# An antibody Fv against a cyanobacterial HEPN domain

A tyrosine stands beside a glycine on one helix of the target, a HEPN domain-containing protein from Cyanophyceae, pairing a broad aromatic ring with a spot that has no side chain at all. An antibody Fv is modelled over this helix and the neighbouring helices and loops. Nothing here is measured: the structures and the effects on binding are all computed.

Target sequence: MDKAKRTLVQFWLKKSQRDLTAAQKLAQELPDIAIYHCQQAAEKALKGFLVLHDTNPGDTHNINTLVRLASTFKPELAAVLKEAGYLSQYNQTYRYPMESTEDFNPTPGELKKADKLASDVYKNVIDSLPADITGN

Starting Fv: VH: QVQLVESGGGVVQPGRSLRLSCAASGFTFSDYQMHWVRQAPGKGLEWVALIGFDGGNKYYSDSVKGRFTISRDNSKNTLYLQLKSLRPDDTAVYYCVGRNFSFDEKGLYHWGQGTLVTVSS VL: DIQMTQSPSSLSASIGDRVTITCRASRHIDNDLNWYQHKPGRAPKLLIYEASMLAAGVPSRFSGSGSGTDFTFTISSLQPEDFATYYCQQNGLKGAAFGGGTKVDIK

Predicted starting complex, target first:
Amino acid sequence: MDKAKRTLVQFWLKKSQRDLTAAQKLAQELPDIAIYHCQQAAEKALKGFLVLHDTNPGDTHNINTLVRLASTFKPELAAVLKEAGYLSQYNQTYRYPMESTEDFNPTPGELKKADKLASDVYKNVIDSLPADITGN
Amino acid sequence: QVQLVESGGGVVQPGRSLRLSCAASGFTFSDYQMHWVRQAPGKGLEWVALIGFDGGNKYYSDSVKGRFTISRDNSKNTLYLQLKSLRPDDTAVYYCVGRNFSFDEKGLYHWGQGTLVTVSS
Amino acid sequence: DIQMTQSPSSLSASIGDRVTITCRASRHIDNDLNWYQHKPGRAPKLLIYEASMLAAGVPSRFSGSGSGTDFTFTISSLQPEDFATYYCQQNGLKGAAFGGGTKVDIK
């Protein structure tokens, strides 16, 4: 494996973990931003996995699309991450001002679910990568 | 087997209120985001409202904001829509819809058969 | 609210024809677009999800394509049971939006 590719995969995983940390730190004061970071953590972890497998997912932010692609290389991911698509709704790349002034304010239950799903994606991606990438 | 059964529709005068119910069975109701969708006679489908799985997050179309209230009771597997200040253009068949986010599920959306609300003087 | 512009509003076609329906979102929506078939007196039926994924049990003559703002739905060879109204639908965090619908009638 090219050392530049290994470094790029590790960079995606690092950014994913930083998103998980951001979500935890923001959970009480900025839950809408915290839950967005949960989606970003899952997206980045899966994109890092796909970089290892020379697969370009395009511009998608849809978690189920990313899990489907990843499962072509590791079929077990389809089953263990079957609920991760719930996170897709928290992607805010459609960041044009809404005509509505109504804010999204996730409940503690919504945020707890999103945190668990994002953490599960990160963990299962890490567990699916070679030890020379993860340092395990 | 998945079922969503709407009830509470009927004929009412403008300015009056109705409460619609949707009884759910055959799936874990508390895992689902729930919606109301309506279709006026001769018109297309119009999204009305959604409610998050735990009942906290509620959003409404502009056409019903301030007049309709969505709610759910997860202990009774029931979704509700309180329709207040009804207008003739609220006349429609109202559908209960459950949204599933599971990767490999069949039928990402479960639809009821609808209940008719007629608002006329 | 996101606006979904669907065209045409109606079309007439014969059995065996190729039918194409388009849908345009007012904002970039990635691949978060569904296609439904709706027949009078029945609940809408999901045909396509994530712009291009065929729902379970749906015949392969139905297909979808596109991403971002422009989406296409195709019936490759129209069958008698395909005369219906078809809707695109986008799901967002704070709501959903349907296209205006396309009524497919027998010529």

Numbering runs sequentially along each chain, and antibody residues are marked VH or VL. Each mutant is compared with the parent sequence, meaning the best design up to that point.

## 1. VH Phe103Trp

The predicted verdict on VH Phe103Trp is unchanged binding. In CDR-H3, the phenylalanine lies against target Asn64, Val67, Arg68, Ala78 and Lys82, and its backbone hydrogen-bonds to that of Lys82. Tryptophan gives up Val67 but adds a hydrogen bond to the Ala78 backbone. These effects may cancel, and the parent sequence stands.

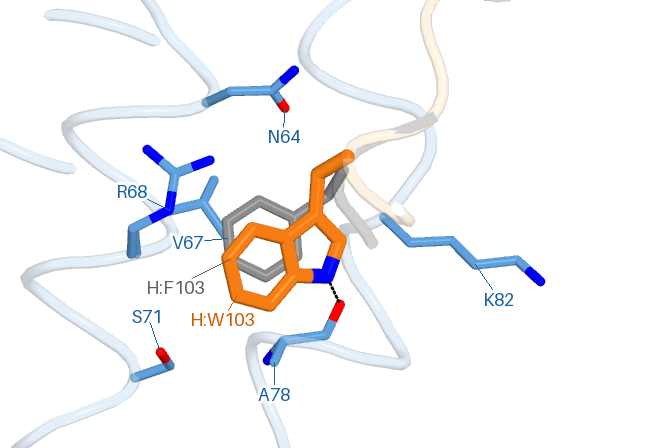
VH Phe103Trp near target Val67, Arg68, Ala78 and Lys82, with the old side chain gray, the new one orange and target residues blue. Throughout, dashed lines are the polar contacts of just the one model drawn; a bond that most other predictions lack is treated as absent in the text.

## 2. VL Ala96Ser

Probably, VL Ala96Ser leaves the Fv binding more tightly, by prediction. Neither residue at this CDR-L3 position keeps steady contact with the target. Elsewhere, VH Asp54 no longer sits close to the like charge of target Glu110. The hydroxyl might adjust the loops indirectly, but direct contacts offer no explanation. The serine joins the parent sequence.

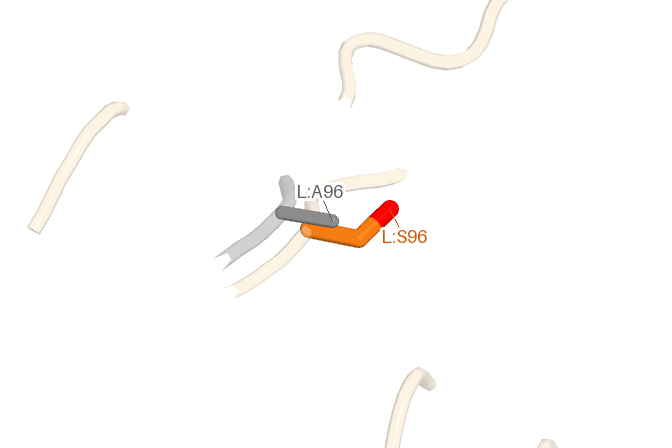
VL Ala96Ser, with no target residue near enough to draw.

## 3. VL Asn31Tyr

Should the Fv carry VL Asn31Tyr, its predicted affinity falls. The CDR-L1 asparagine hydrogen-bonds to target Asn62 and Thr65, whereas tyrosine only grazes Thr60 and Asn62. A bulky ring seems to fit this polar patch poorly, and the edit is dropped.

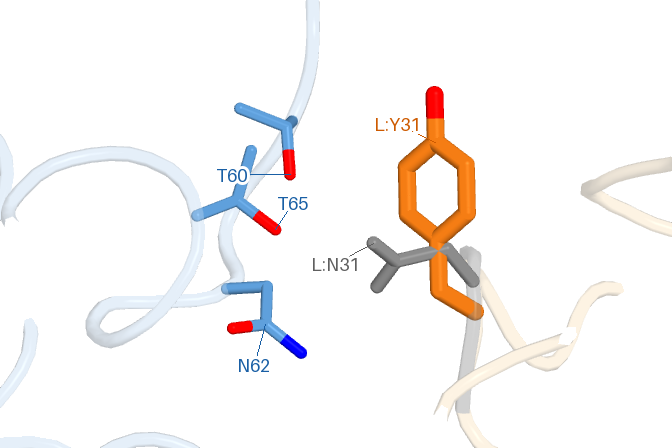
VL Asn31Tyr beside target Thr60, Asn62 and Thr65.

## 4. VL Asn31Asp

VL Asn31Asp leaves modelled binding about as it is. Aspartate also loses both hydrogen bonds and merely brushes target Asn62. Those bonds therefore look dispensable, and the cost of tyrosine more plausibly comes from its size. Asparagine stays.

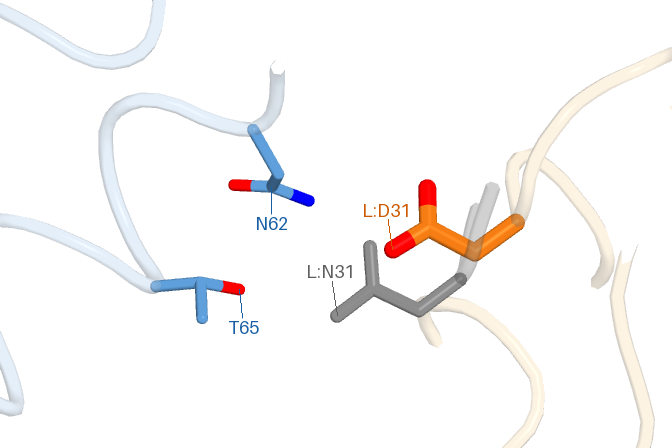
VL Asn31Asp beside target Asn62 and Thr65.

## 5. VL Tyr49Trp

For VL Tyr49Trp, the computed verdict is essentially the same binding. This framework tyrosine just reaches target Arg68, and tryptophan adds only a glancing contact with Asn64. Among other shifts, target Asn64 trades its hydrogen bond with the VH Phe101 backbone for one with VL Glu50. The larger ring apparently finds little extra surface to cover and is not kept.

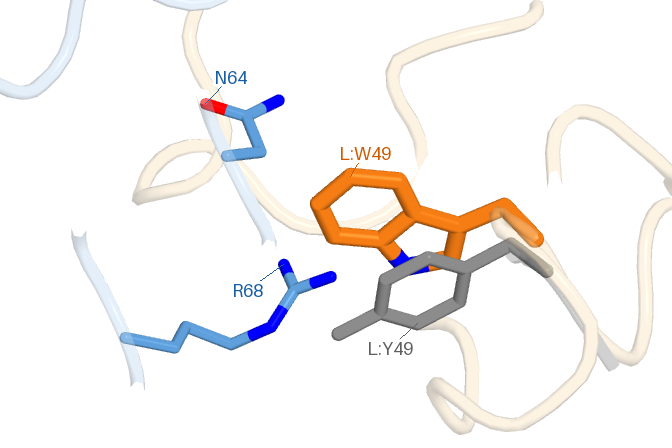
VL Tyr49Trp near target Asn64 and Arg68.

## 6. VH Gln33Pro

VH Gln33Pro probably leaves the Fv binding less tightly, according to the prediction. The CDR-H1 glutamine skims target Gln89, and proline skims Tyr86 instead. New hydrogen bonds, from the VH Asp31 backbone to target Lys113 and from VH Asn57 to the target Asn105 backbone, do not rescue the mutant. Proline restricts the backbone and lacks an amide hydrogen, so the cost may lie within the antibody. Glutamine remains.

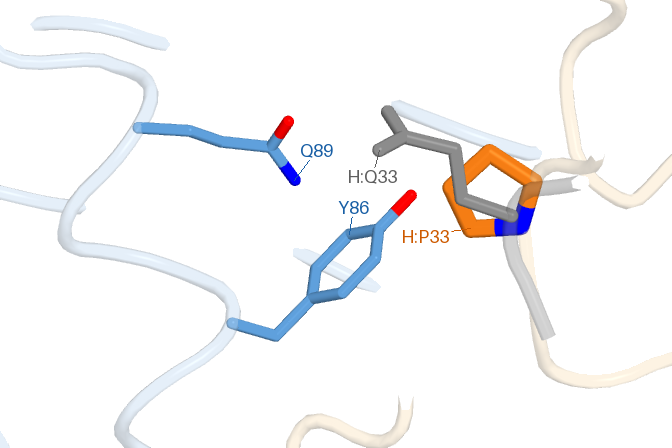
VH Gln33Pro near target Tyr86 and Gln89.

## 7. VH Phe103Leu

With VH Phe103Leu, affinity is expected to rise. Leucine keeps the backbone bond to target Lys82 and the contacts with Asn64, Arg68, Ala78 and Lys82, though not Val67. Next door, VH Ser102 gains a hydrogen bond to target Glu83. A compact aliphatic side chain may settle between these helices more easily than either aromatic ring. Leucine is carried forward.

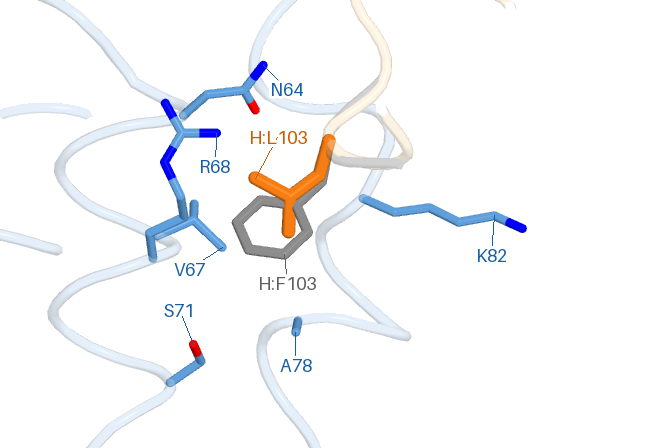
VH Phe103Leu among target Asn64, Val67, Arg68, Ala78 and Lys82.

## 8. VL Leu93Ile

VL Leu93Ile makes no clear difference to predicted binding. Both isomers, in CDR-L3, rest against target Gln89, Tyr90, Thr93 and Phe104, and an added contact between VH Phe53 and target Gly109 brings no evident benefit. This partly aromatic patch seems to accept either branching pattern. The parent sequence keeps leucine.

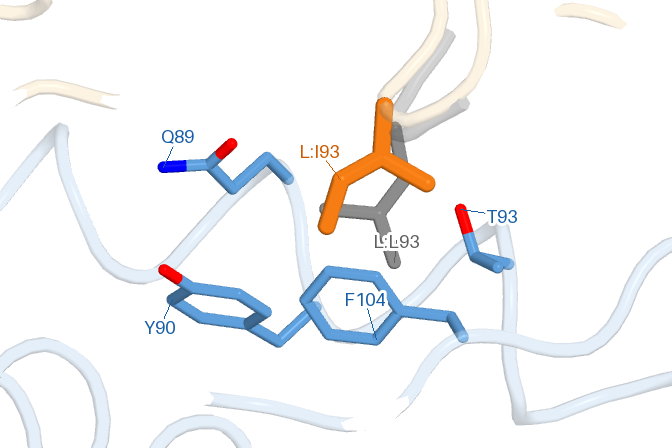
VL Leu93Ile against target Gln89, Tyr90, Thr93 and Phe104.

## 9. VL Lys94Arg

The modelled verdict on VL Lys94Arg is little change in binding. The CDR-L3 lysine hydrogen-bonds to the backbone of target Glu102 and leans on Phe104. Arginine makes only light contact with these and with Glu99 and Ser100, while VH Tyr59 loses touch with Glu102. Keeping a positive charge near this acidic loop may matter more than exact geometry. Lysine is retained.

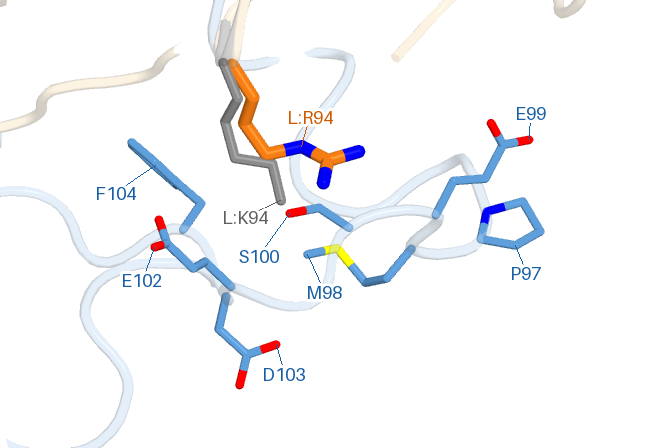
VL Lys94Arg beside target Glu99, Ser100, Glu102 and Phe104.

## 10. VH Phe101Leu

Probably, VH Phe101Leu loosens the modelled binding. This CDR-H3 phenylalanine covers target Gly85, Tyr86 and Gln89, and its backbone hydrogen-bonds to Asn64. Leucine keeps all these partners, and VH Ser102 gains a bond to the target Lys82 backbone, so the contacts alone do not explain the loss. A flat ring may cover the helix at the glycine better than a branched chain does. The edit is discarded.

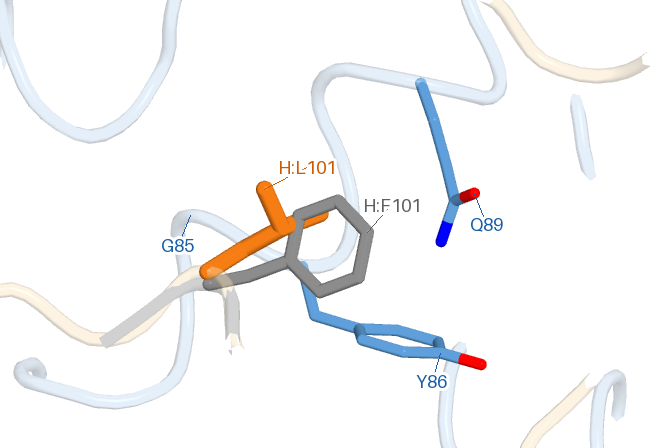
VH Phe101Leu over target Gly85, Tyr86 and Gln89.

## 11. VH Phe101Trp

Should the Fv carry VH Phe101Trp, its computed affinity rises. The partners are again target Gly85, Tyr86 and Gln89, with the backbone bond to Asn64 intact. The gain comes even though VH Ser102 loses its bond to target Glu83. The broader indole plausibly fills more of the space that glycine leaves open. Tryptophan enters the parent sequence.

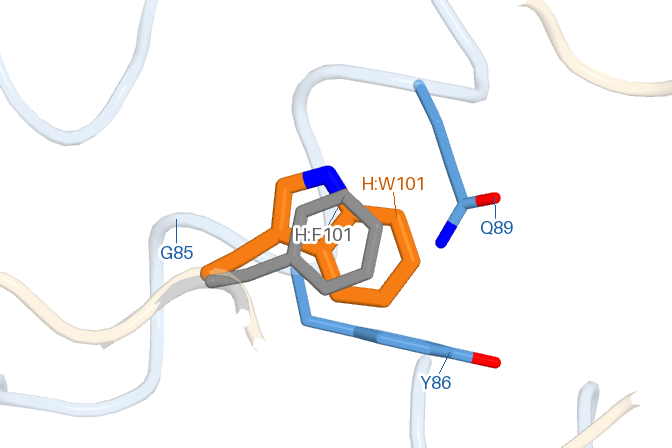
VH Phe101Trp over target Gly85, Tyr86 and Gln89.

## 12. VH Gly56Val

VH Gly56Val leaves predicted binding much as before. Valine turns the CDR-H2 glycine's faint contact with target Thr107 into a firmer one. The added surface may be too small to matter, or may be offset by lost backbone freedom. Glycine stays.

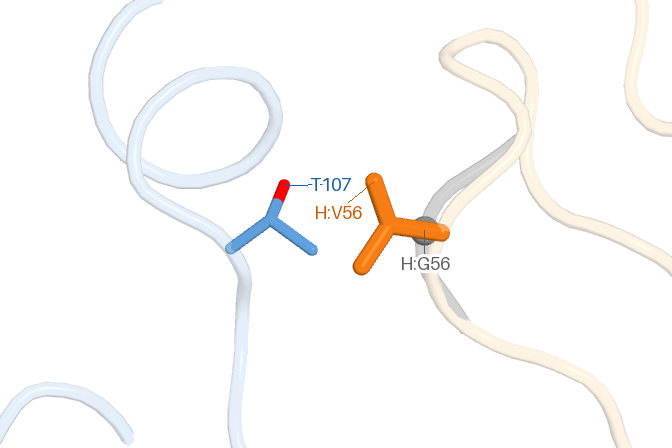
VH Gly56Val next to target Thr107.

## 13. VL Ile29Val

On VL Ile29Val, the predicted verdict is unaltered binding. Neither side chain at this CDR-L1 position engages the target consistently, and the loop appears to tolerate having one carbon fewer. The parent sequence is unchanged.

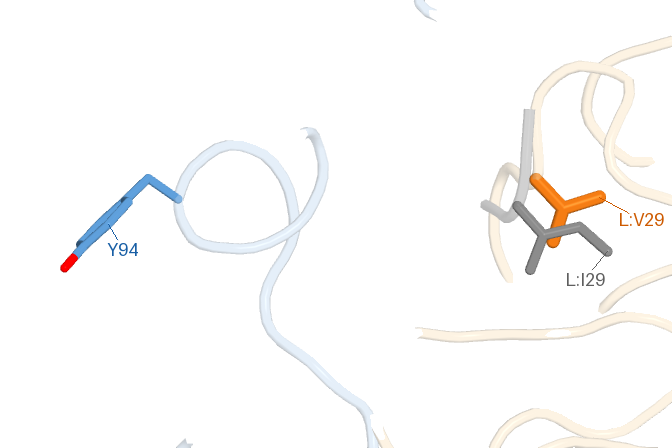
VL Ile29Val with target Tyr94 nearby.

## 14. VH Leu103Ile

VH Leu103Ile probably leaves the modelled Fv binding just as tightly. In the current parent sequence, leucine meets target Asn64, Val67, Arg68, Ala78 and Lys82. Isoleucine misses Ala78 but keeps the rest, including the backbone bond to Lys82. Modest size and aliphatic character seem to count for more than branching. Leucine remains.

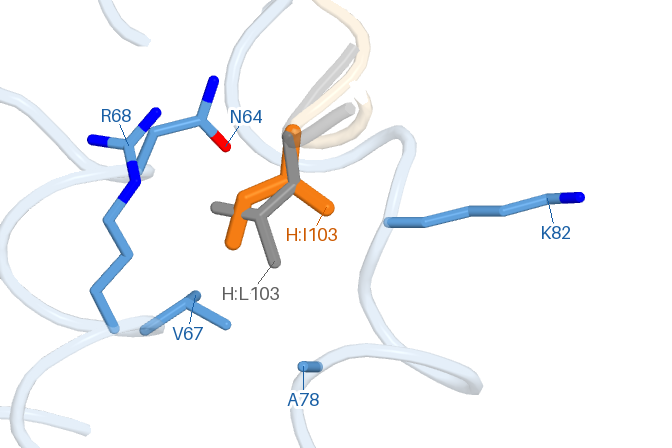
VH Leu103Ile among target Asn64, Val67, Arg68, Ala78 and Lys82.

## 15. VL Arg27Ile

If the Fv carries VL Arg27Ile, its affinity is expected to hold steady. The CDR-L1 arginine lies along target Tyr94 and Glu99, while isoleucine meets Arg95, Met98 and Glu99. Neighbours adjust: VL Ile2 reaches target Glu99, VL His28 contacts Tyr94, and VL Asp32 forms a salt bridge with Arg95. This edge of the interface appears to allow comparable arrangements, and arginine is kept.

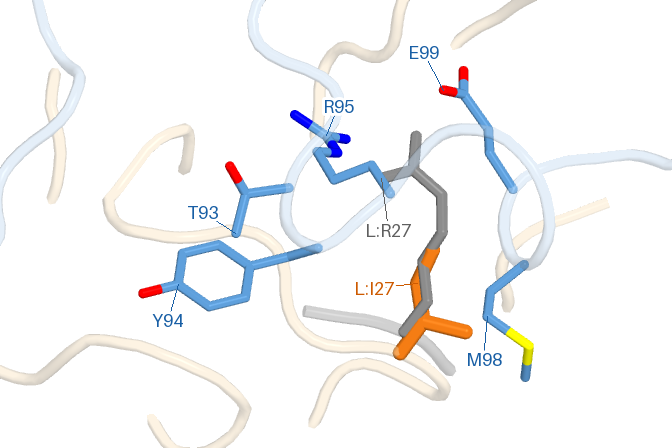
VL Arg27Ile near target Tyr94, Arg95, Met98 and Glu99.

## 16. VH Trp101Met

VH Trp101Met greatly weakens predicted binding. Methionine preserves the backbone bond to target Asn64 and the contacts with Gly85 and Tyr86, but loses Gln89. New contacts from VH Asn57 and VH Tyr59 to target Phe104 do not compensate. As with leucine, hydrophobicity without a broad ring seems insufficient here, and tryptophan stays.

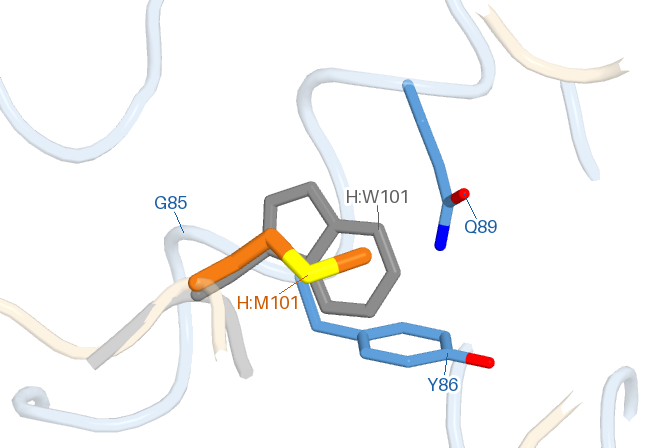
VH Trp101Met over target Gly85, Tyr86 and Gln89.

## The resulting design

The best design overall is VL Ala96Ser + VH Phe103Leu + VH Phe101Trp. It is predicted to bind far better than the starting Fv, and its interface is modelled with confidence.

Final Fv: VH: QVQLVESGGGVVQPGRSLRLSCAASGFTFSDYQMHWVRQAPGKGLEWVALIGFDGGNKYYSDSVKGRFTISRDNSKNTLYLQLKSLRPDDTAVYYCVGRNWSLDEKGLYHWGQGTLVTVSS VL: DIQMTQSPSSLSASIGDRVTITCRASRHIDNDLNWYQHKPGRAPKLLIYEASMLAAGVPSRFSGSGSGTDFTFTISSLQPEDFATYYCQQNGLKGSAFGGGTKVDIK

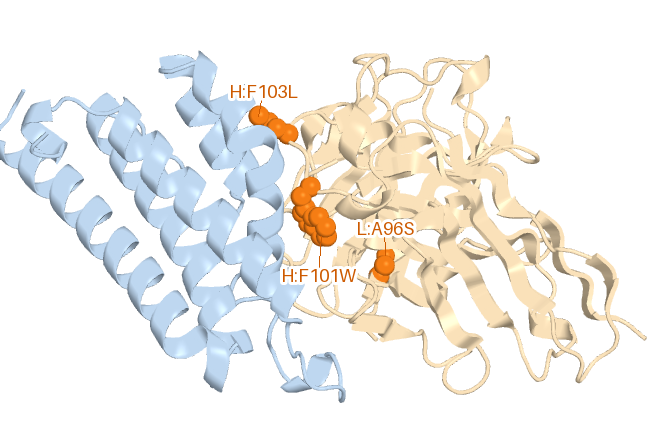
The whole final complex, with the target pale blue, the Fv pale orange and the side chains that differ from the start as orange spheres.

## What the target wants

The predictions favor two different side chains in CDR-H3. At VH 101, over target Gly85, Tyr86 and Gln89, they favor a broad aromatic: tryptophan first, then phenylalanine. At VH 103, between target Arg68 and Lys82, they favor leucine or isoleucine. Every variant at these positions keeps its backbone hydrogen bond, which points to side-chain shape as the deciding factor. Serine is preferred to alanine at VL 96, for reasons that remain unclear.

Around this core, the model accepts leucine or isoleucine at VL 93 against target Tyr90 and Phe104, lysine or arginine at VL 94, and a small polar residue at VL 31. VH Phe53 against target Tyr86, and the salt bridges from VL Glu50 to target Arg68 and from VH Lys65 to target Glu102, also support the modelled interface, though no mutant tests them.

The predictions argue against leucine and especially methionine at VH 101, tyrosine at VL 31 and proline at VH 33. Extra peripheral contacts, as at VH 56 or VL 27, bring no computed advantage.